The target is a biotin-requiring enzyme from Clostridia.

Target sequence: MEVKARIPGKVISLSVKEGDTVKTRALLAVMEAMKMEQPVASPVDGVVKKINVNVGDKVKSGDVLMSIE

Starting minibinder sequence: SMSAAEYMRELRRVMRELFRTLYRFAREQGLELTEEELELFRELAQEMFRDEGGEVNQELIEDMVEIFLAKVRRLRAQ

Predicted complex (target, then binder):
């Protein structure tokens, strides 16, 4: 499952690492978007397979932030 | 890349659709937006359009509006 940015913004924190087990709605990241902090929650239970972004990265809508299997 | 004329035409189209969607979703939620909230939305919408390079589809329009209205509700509850 690819977790994608819904709107453009900047990654301000990552709350998980590759290999972490997460449950649905677990906090994965916080973005700054629309001049406010936007939490990014896991859409599924699973394991973080790959993190595609770093703190400070600017992303567009649809950019992959990470994958959960 | 877009010409300046194409950019301005697309910006006007997207802004129209954003506000149309905003009013429709706000009405469905029983919200009447203040002038301050509308001005904030306009500023954020222009930034979003610029950040996407002028490539804004209906899915992004609806996502932006939903996220904005959730913010409005949260701020009013404080």
């Amino acid at each position: 499952m690819e977790v994608k940015a819904r709107i453009p913004g900047k990654v301000i924190s990552l709350s998980v690492k590759e290999g972490d087990t997460v449950k649905t709605r677990a906090l994965l990241a916080v973005m700054e978007a629309m001049k406010m902090e936007q939490p990014v929650a896991s859409p599924v239970d699973g394991v973080v397979k790959k993190i595609n972004v770093n703190v400070g990265d600017k992303v567009k809508s649809g950019d992959v932030l990470m994958s959960i299997e | 890349s877009m010409s300046a004329a194409e950019y301005m035409r697309e910006l006007r189209r997207v802004m129209r659709e954003l506000f149309r969607t905003l009013y429709r979703f706000a009405r469905e939620q029983g919200l009447e937006l203040t002038e301050e909230e509308l001005e904030l939305f306009r500023e954020l919408a222009q930034e979003m359009f610029r950040d996407e390079g002028g490539e804004v589809n209906q899915e992004l329009i609806e996502d932006m509006v939903e996220i904005f209205l959730a913010k409005v509700r949260r701020l009013r509850a404080q």

All structures, and all verdicts on whether binding rises, falls or holds, are computed rather than measured.

## Mutant 1

Problem: With leucine in place of Glu10 and phenylalanine in place of Ile67, does the starting binder's predicted binding remain the same?

Solution: No, it decreases, so the starting design remains the baseline. Ile67, on helix 3, rests against target Arg6, Ile7 and Met34, while Glu10, on helix 1, makes no lasting contact. The mutant cannot be placed reliably. The ring may crowd the interface, but neither mutation is tested alone.

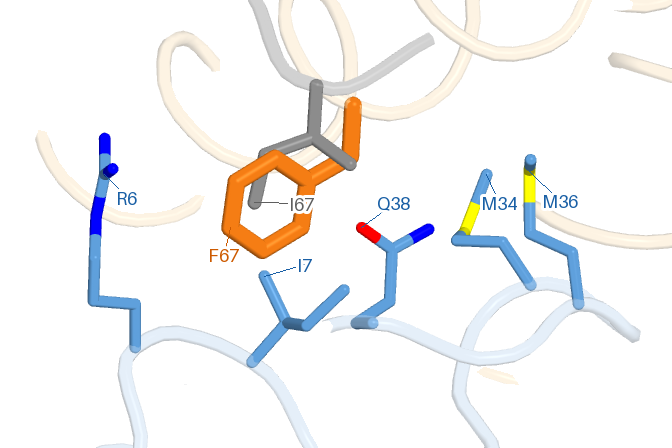
Phenylalanine (orange) in place of binder Ile67 (gray), with target residues including Arg6, Ile7 and Met34 in blue. Here and below, any dashes link polar atoms that lie close in one sampled model; the text counts only contacts that most of the models share.

## Mutant 2

Problem: A binder must at least match the baseline. Does leucine in place of Glu52 clear that bar?

Solution: No, it is predicted to fall far short. Glu52, on helix 2, touches target Pro8 and hydrogen-bonds to target Ser61, including its backbone. Leucine's side chain cannot form these bonds, which may explain why no dependable pose emerges.

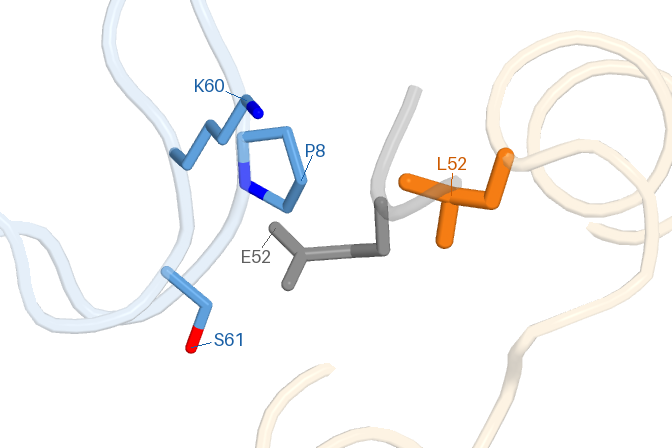
Leucine in place of binder Glu52, with target Pro8, Lys60 and Ser61.

## Mutant 3

Problem: Does valine in place of Phe68 let the binder engage the target more strongly?

Solution: No, predicted binding is weaker. Phe68, on helix 3, lies against target Met34. The mutant's placement is uncertain, but valine is probably too short to cover that methionine.

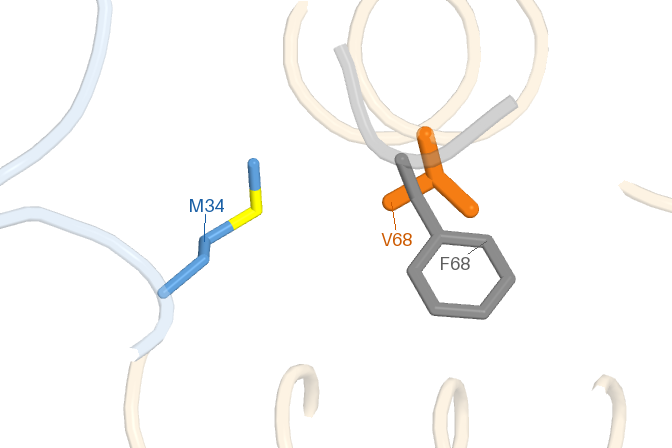
Valine in place of binder Phe68, with target Met34.

## Mutant 4

Problem: If phenylalanine in place of Met64 is the binder's only change, does binding stay the same?

Solution: No, it is predicted to increase, and this mutant becomes the baseline. Met64, on helix 3, touches target Met34. Phenylalanine keeps that contact and also reaches target Ile7, apparently filling the hydrophobic patch more fully.

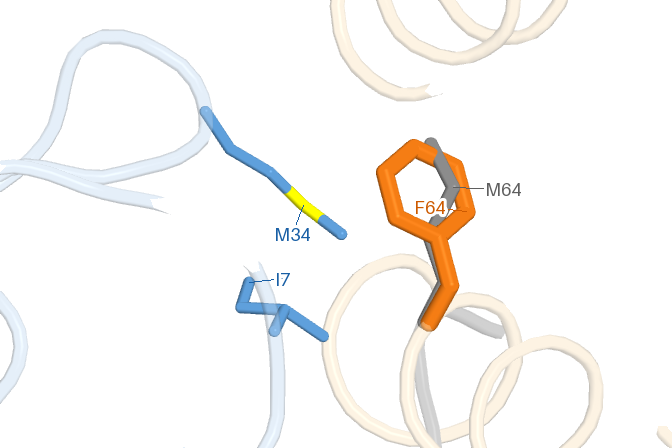
Phenylalanine in place of binder Met64, with target Ile7 and Met34.

## Mutant 5

Problem: Is a binder with tyrosine in place of Glu52 at least as good as the baseline?

Solution: No, its computed binding is far weaker. In this baseline, Glu52 hydrogen-bonds to target Ser61 and, through the backbone, to target Lys60. The mutant has no trustworthy pose. Tyrosine can hydrogen-bond too, but its bulky ring probably cannot reproduce glutamate's geometry.

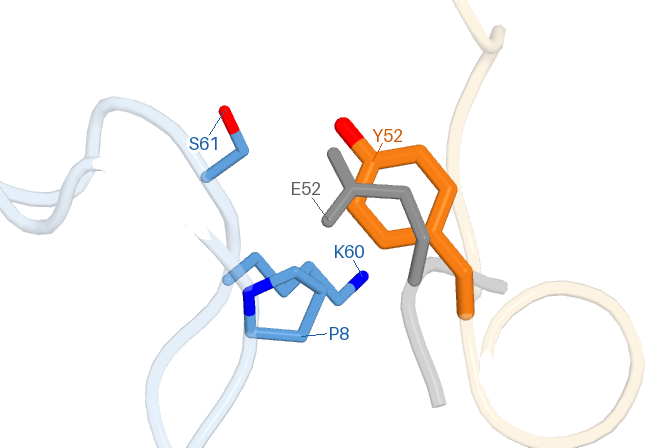
Tyrosine in place of binder Glu52, with target Pro8, Lys60 and Ser61.

## Mutant 6

Problem: Do isoleucine in place of Leu44 and serine in place of Phe64 strengthen the binder's hold?

Solution: No, the predicted hold is much weaker. Leu44, on helix 2, meets target Met34 and Lys35, while Phe64 covers target Ile7 and Met34. No reliable complex emerges. Small, polar serine likely sacrifices packing, though isoleucine's different branching may also matter.

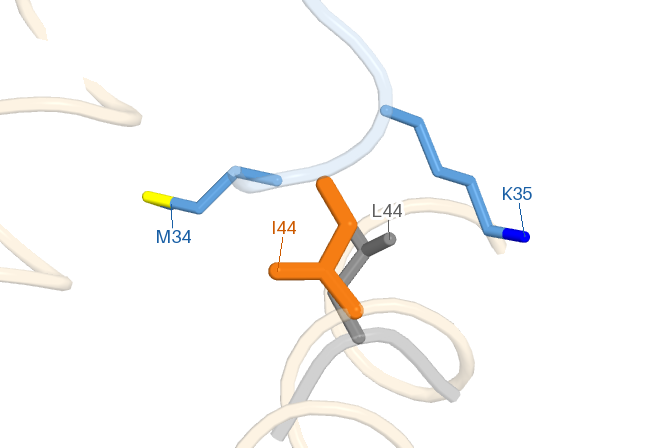
Isoleucine in place of binder Leu44, with target Met34 and Lys35.

## Mutant 7

Problem: With glycine in place of Glu47 and lysine in place of Leu60 in the binder, is binding unchanged?

Solution: No, it is predicted to drop sharply. Glu47 forms a salt bridge with target Lys35, and Leu60, on helix 3, sits against target Ile7 and Ser61. The mutant's pose is unresolved. Glycine removes a charge and may loosen helix 2, while lysine brings charge to a hydrophobic contact; either could be responsible.

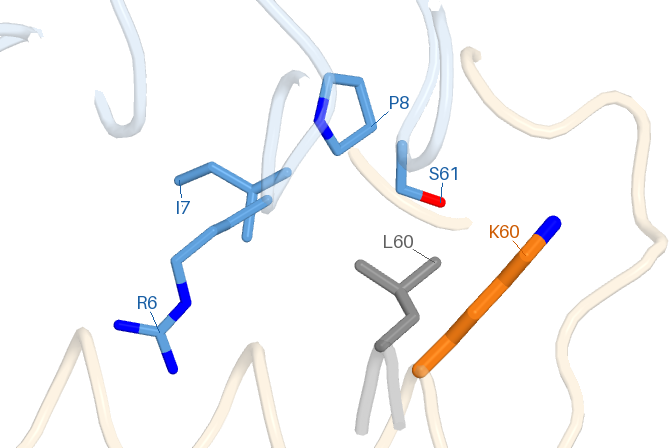
Lysine in place of binder Leu60, with target Arg6, Ile7, Pro8 and Ser61.

## Mutant 8

Problem: Does a binder with glutamate in place of Phe64 measure up to the baseline?

Solution: No, it falls far short in the prediction. The ring that covers target Ile7 and Met34 is gone, and no convincing pose remains. Burying a carboxylate against these nonpolar side chains is probably costly.

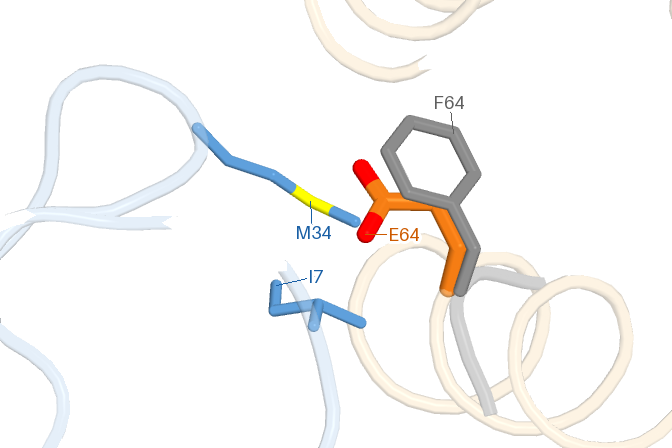
Glutamate in place of binder Phe64, laid onto the earlier design's pose, with target Ile7 and Met34.

## Mutant 9

Problem: Does tyrosine in place of Phe68 let the binder engage more strongly?

Solution: Yes, predicted binding is much stronger, and Tyr68 joins Phe64 in the baseline. Both the old and new rings lie against target Met34. Given valine's result, an aromatic ring seems to suit this position, but the contacts do not explain the gain from the hydroxyl.

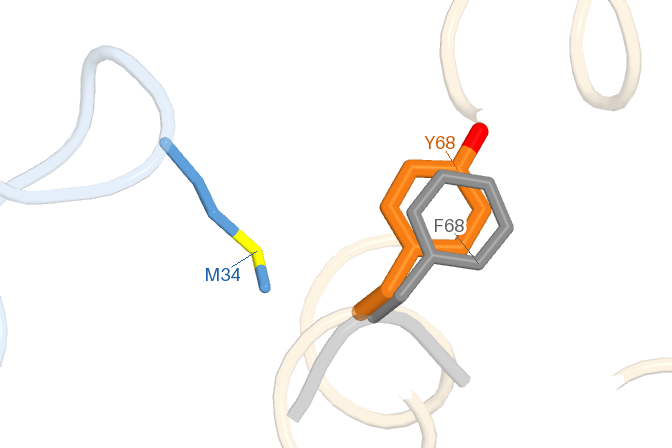
Tyrosine in place of binder Phe68, with target Met34.

## Mutant 10

Problem: With methionine in place of both Asp63 and Arg74 on the binder's helix 3, does binding hold steady?

Solution: No, computed binding falls steeply. Met63 still touches target Arg6 but loses aspartate's salt bridge to it. Arg74 only grazes target Met36 and Glu37, and Met74 grazes just the former. Binder Phe64 also loses contact with target Ile7. The missing salt bridge is a plausible cause, though not an isolated one.

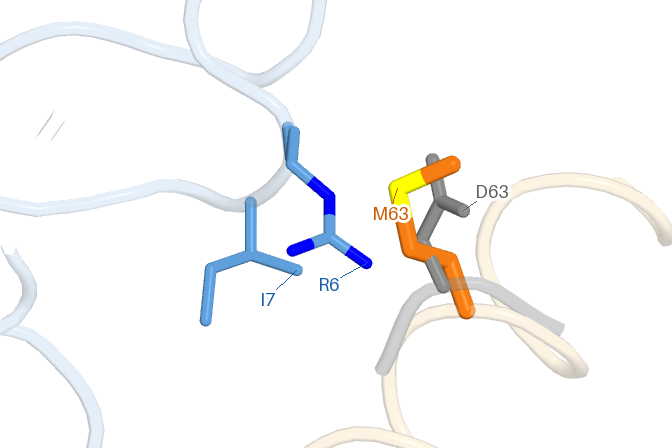
Methionine in place of binder Asp63, with target Arg6 and Ile7.

## Mutant 11

Problem: Does alanine in place of Glu52 keep the binder at least level with the baseline?

Solution: No, it is predicted to lag far behind. Glu52 here nestles against target Pro8, Lys60 and Ser61, hydrogen-bonding to the serine. The mutant cannot be positioned with confidence. Alanine, leucine and tyrosine all fare badly despite their different sizes, which points to glutamate's hydrogen bonds.

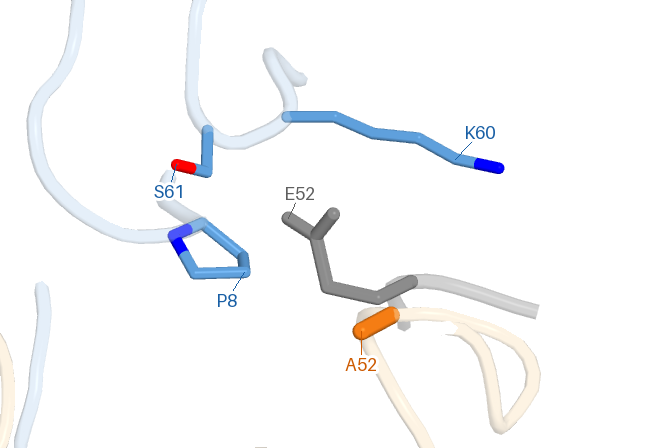
Alanine in place of binder Glu52, with target Pro8, Lys60 and Ser61.

## Mutant 12

Problem: Do aspartate in place of Leu60 and asparagine in place of Asp63 tighten the binder's grip?

Solution: No, the modelled grip is far weaker. Leu60's packing against target Ile7 and Ser61 dwindles to a faint touch on the serine. Asn63 offers target Arg6 a hydrogen bond instead of a salt bridge, and binder Glu52 loses its packing against target Lys60. Both mutations may contribute.

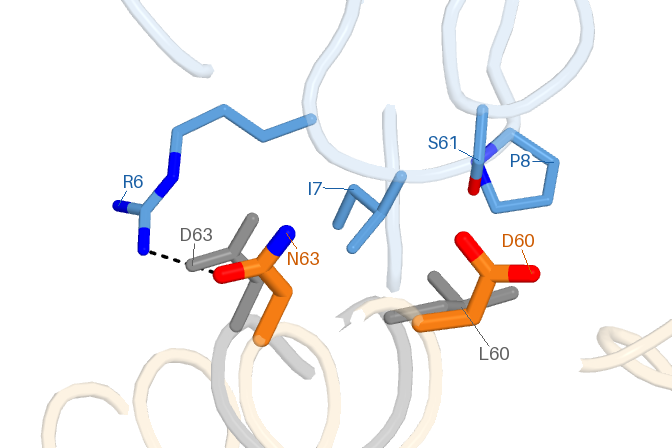
Aspartate and asparagine in place of binder Leu60 and Asp63, with target Arg6, Ile7, Pro8 and Ser61.

## Mutant 13

Problem: If valine in place of binder Ile67 is the only difference from the baseline, is binding preserved?

Solution: No, it is expected to decrease. Valine keeps the contacts with target Ile7 and Met34 but, one carbon smaller, no longer reaches target Arg6. That lost reach probably accounts for the decline.

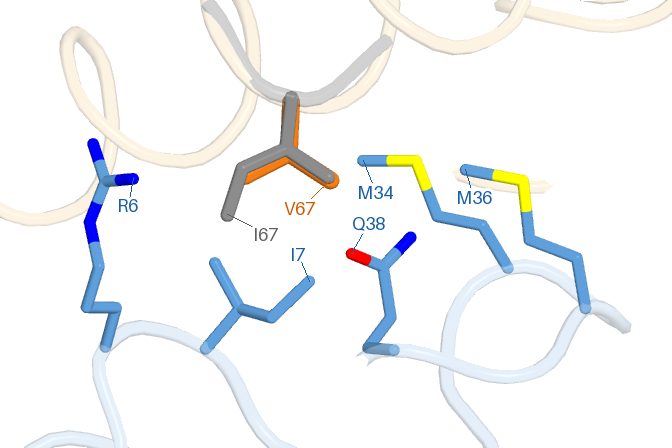
Valine in place of binder Ile67, with target residues including Arg6, Ile7 and Met34.

## Mutant 14

Problem: Does a binder with glutamine in place of Asp63 and valine in place of Ile67 meet the baseline's standard?

Solution: No, its predicted binding is far below it. Val67 again loses target Arg6, while neutral Gln63 touches that arginine without a salt bridge. Valine alone costs less, suggesting that aspartate's charge matters.

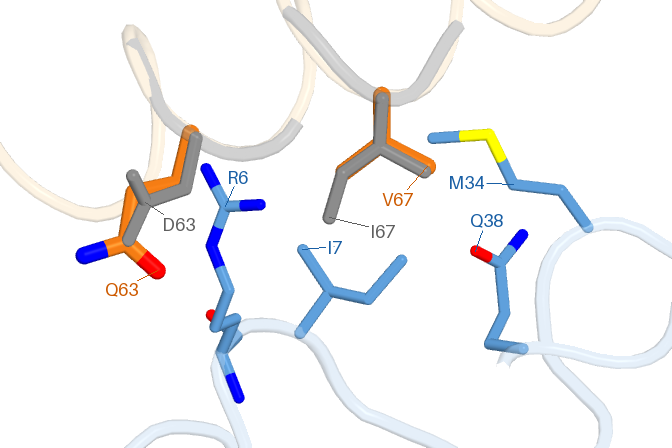
Glutamine and valine in place of binder Asp63 and Ile67, with target Arg6, Ile7, Met34 and Gln38.

## Mutant 15

Problem: Does lysine in place of Met48 make the binder attach more strongly?

Solution: No, much less strongly, according to the prediction. Met48, on helix 2, leans on Pro8 in a target loop. The mutant finds no clear pose, perhaps because proline's nonpolar ring offers nothing to offset lysine's charge.

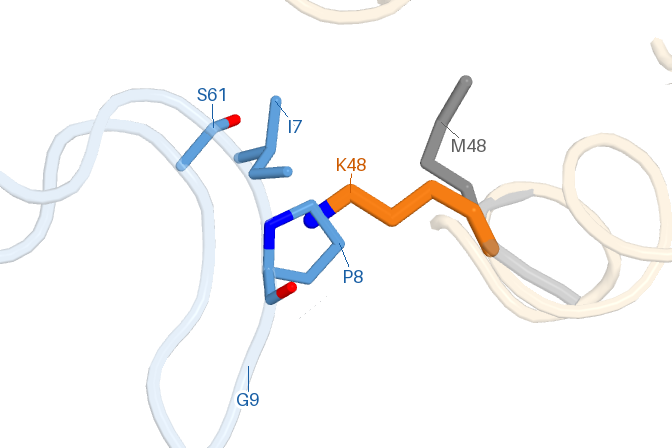
Lysine in place of binder Met48, laid onto the earlier design's pose, with target Ile7, Pro8, Gly9 and Ser61.

## Mutant 16

Problem: With only leucine in place of binder Met48, does binding remain the same?

Solution: No, predicted binding decreases, though less than with lysine. Leucine preserves the contact with target Pro8, but binder Asp63 stops packing against target Arg6. The branched side chain may seat the binder differently from flexible methionine.

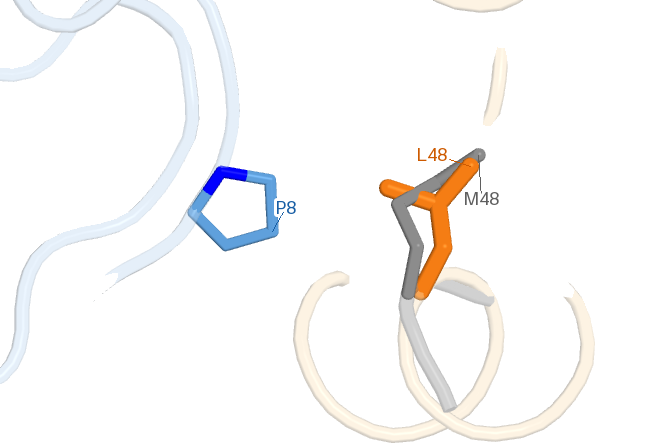
Leucine in place of binder Met48, with target Pro8.

## Mutant 17

Problem: Is a binder with arginine in place of Tyr23 and tyrosine in place of Arg74 at least equal to the baseline?

Solution: Yes, it is predicted to surpass it, and both mutations are carried forward. Position 23, on helix 1, has no persistent target contact before or after. Arg74 brushes target Met36 and Glu37, whereas Tyr74 makes no lasting contact. The contacts do not explain the gain, and neither mutation can be credited alone.

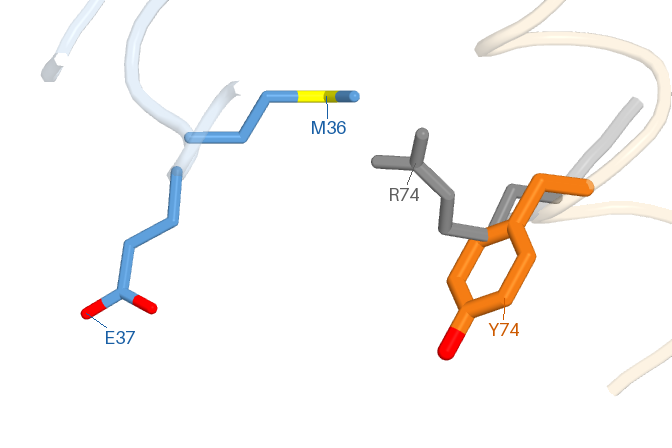
Tyrosine in place of binder Arg74, with target Met36 and Glu37.

## Mutant 18

Problem: Does glutamine in place of Glu43 let the binder engage more strongly?

Solution: No, predicted binding is about as strong, and the baseline stays. Glu43, on helix 2, forms a salt bridge with target Lys35 in the starting design but only skims it in this baseline. Glutamine gives up that marginal contact, apparently at little cost.

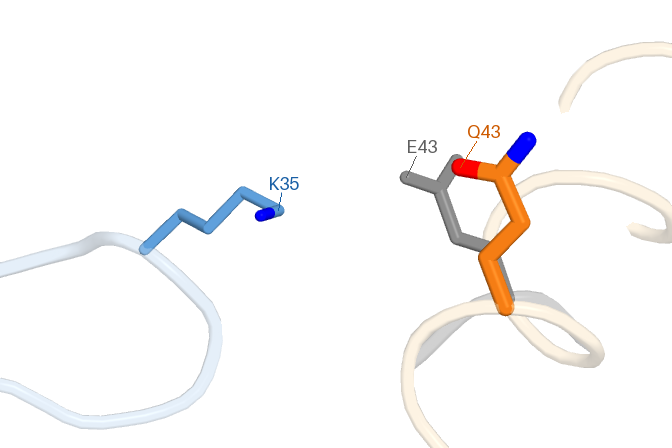
Glutamine in place of binder Glu43, with target Lys35.

## What the target wants

The best design is mutant 17, predicted to bind far better than the start and modelled with a confident interface. It differs from the start by Arg23, Phe64, Tyr68 and Tyr74.

Its sequence: SMSAAEYMRELRRVMRELFRTLRRFAREQGLELTEEELELFRELAQEMFRDEGGEVNQELIEDFVEIYLAKVRYLRAQ

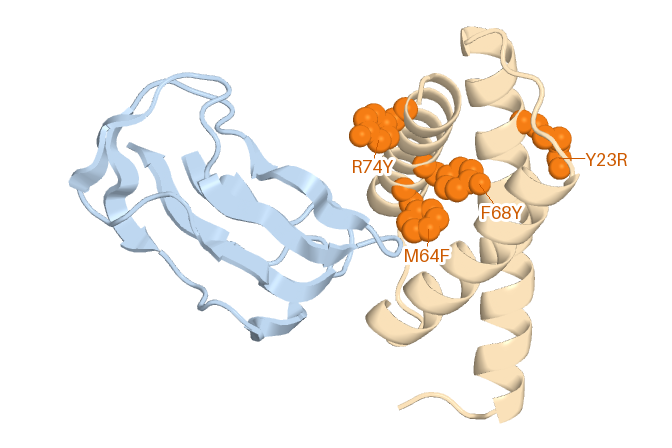
The whole final complex, with the target pale blue, the binder pale orange and side chains that differ from the start as orange spheres.

The predictions favor hydrophobic cover for target Ile7 and Met34. On the binder, that means phenylalanine at 64, tyrosine at 68 and isoleucine at 67, flanked by Leu44 and Leu60, although those leucines are only tested in paired mutations. Target Pro8 is best met by methionine at binder position 48. Binder Asp51 also touches that proline, and binder Lys71 rests on target Met36, but neither is varied.

Around this patch, the predictions favor two acidic binder residues: Glu52, hydrogen-bonding to target Ser61, and Asp63, pairing with target Arg6. The charge at binder position 43 appears dispensable, while Arg23 and Tyr74 are favored as a pair for reasons that remain unclear. The predictions weigh against putting charge into the nonpolar contacts at 48 or 64, shrinking the side chains at 67 or 68, and removing either acidic anchor.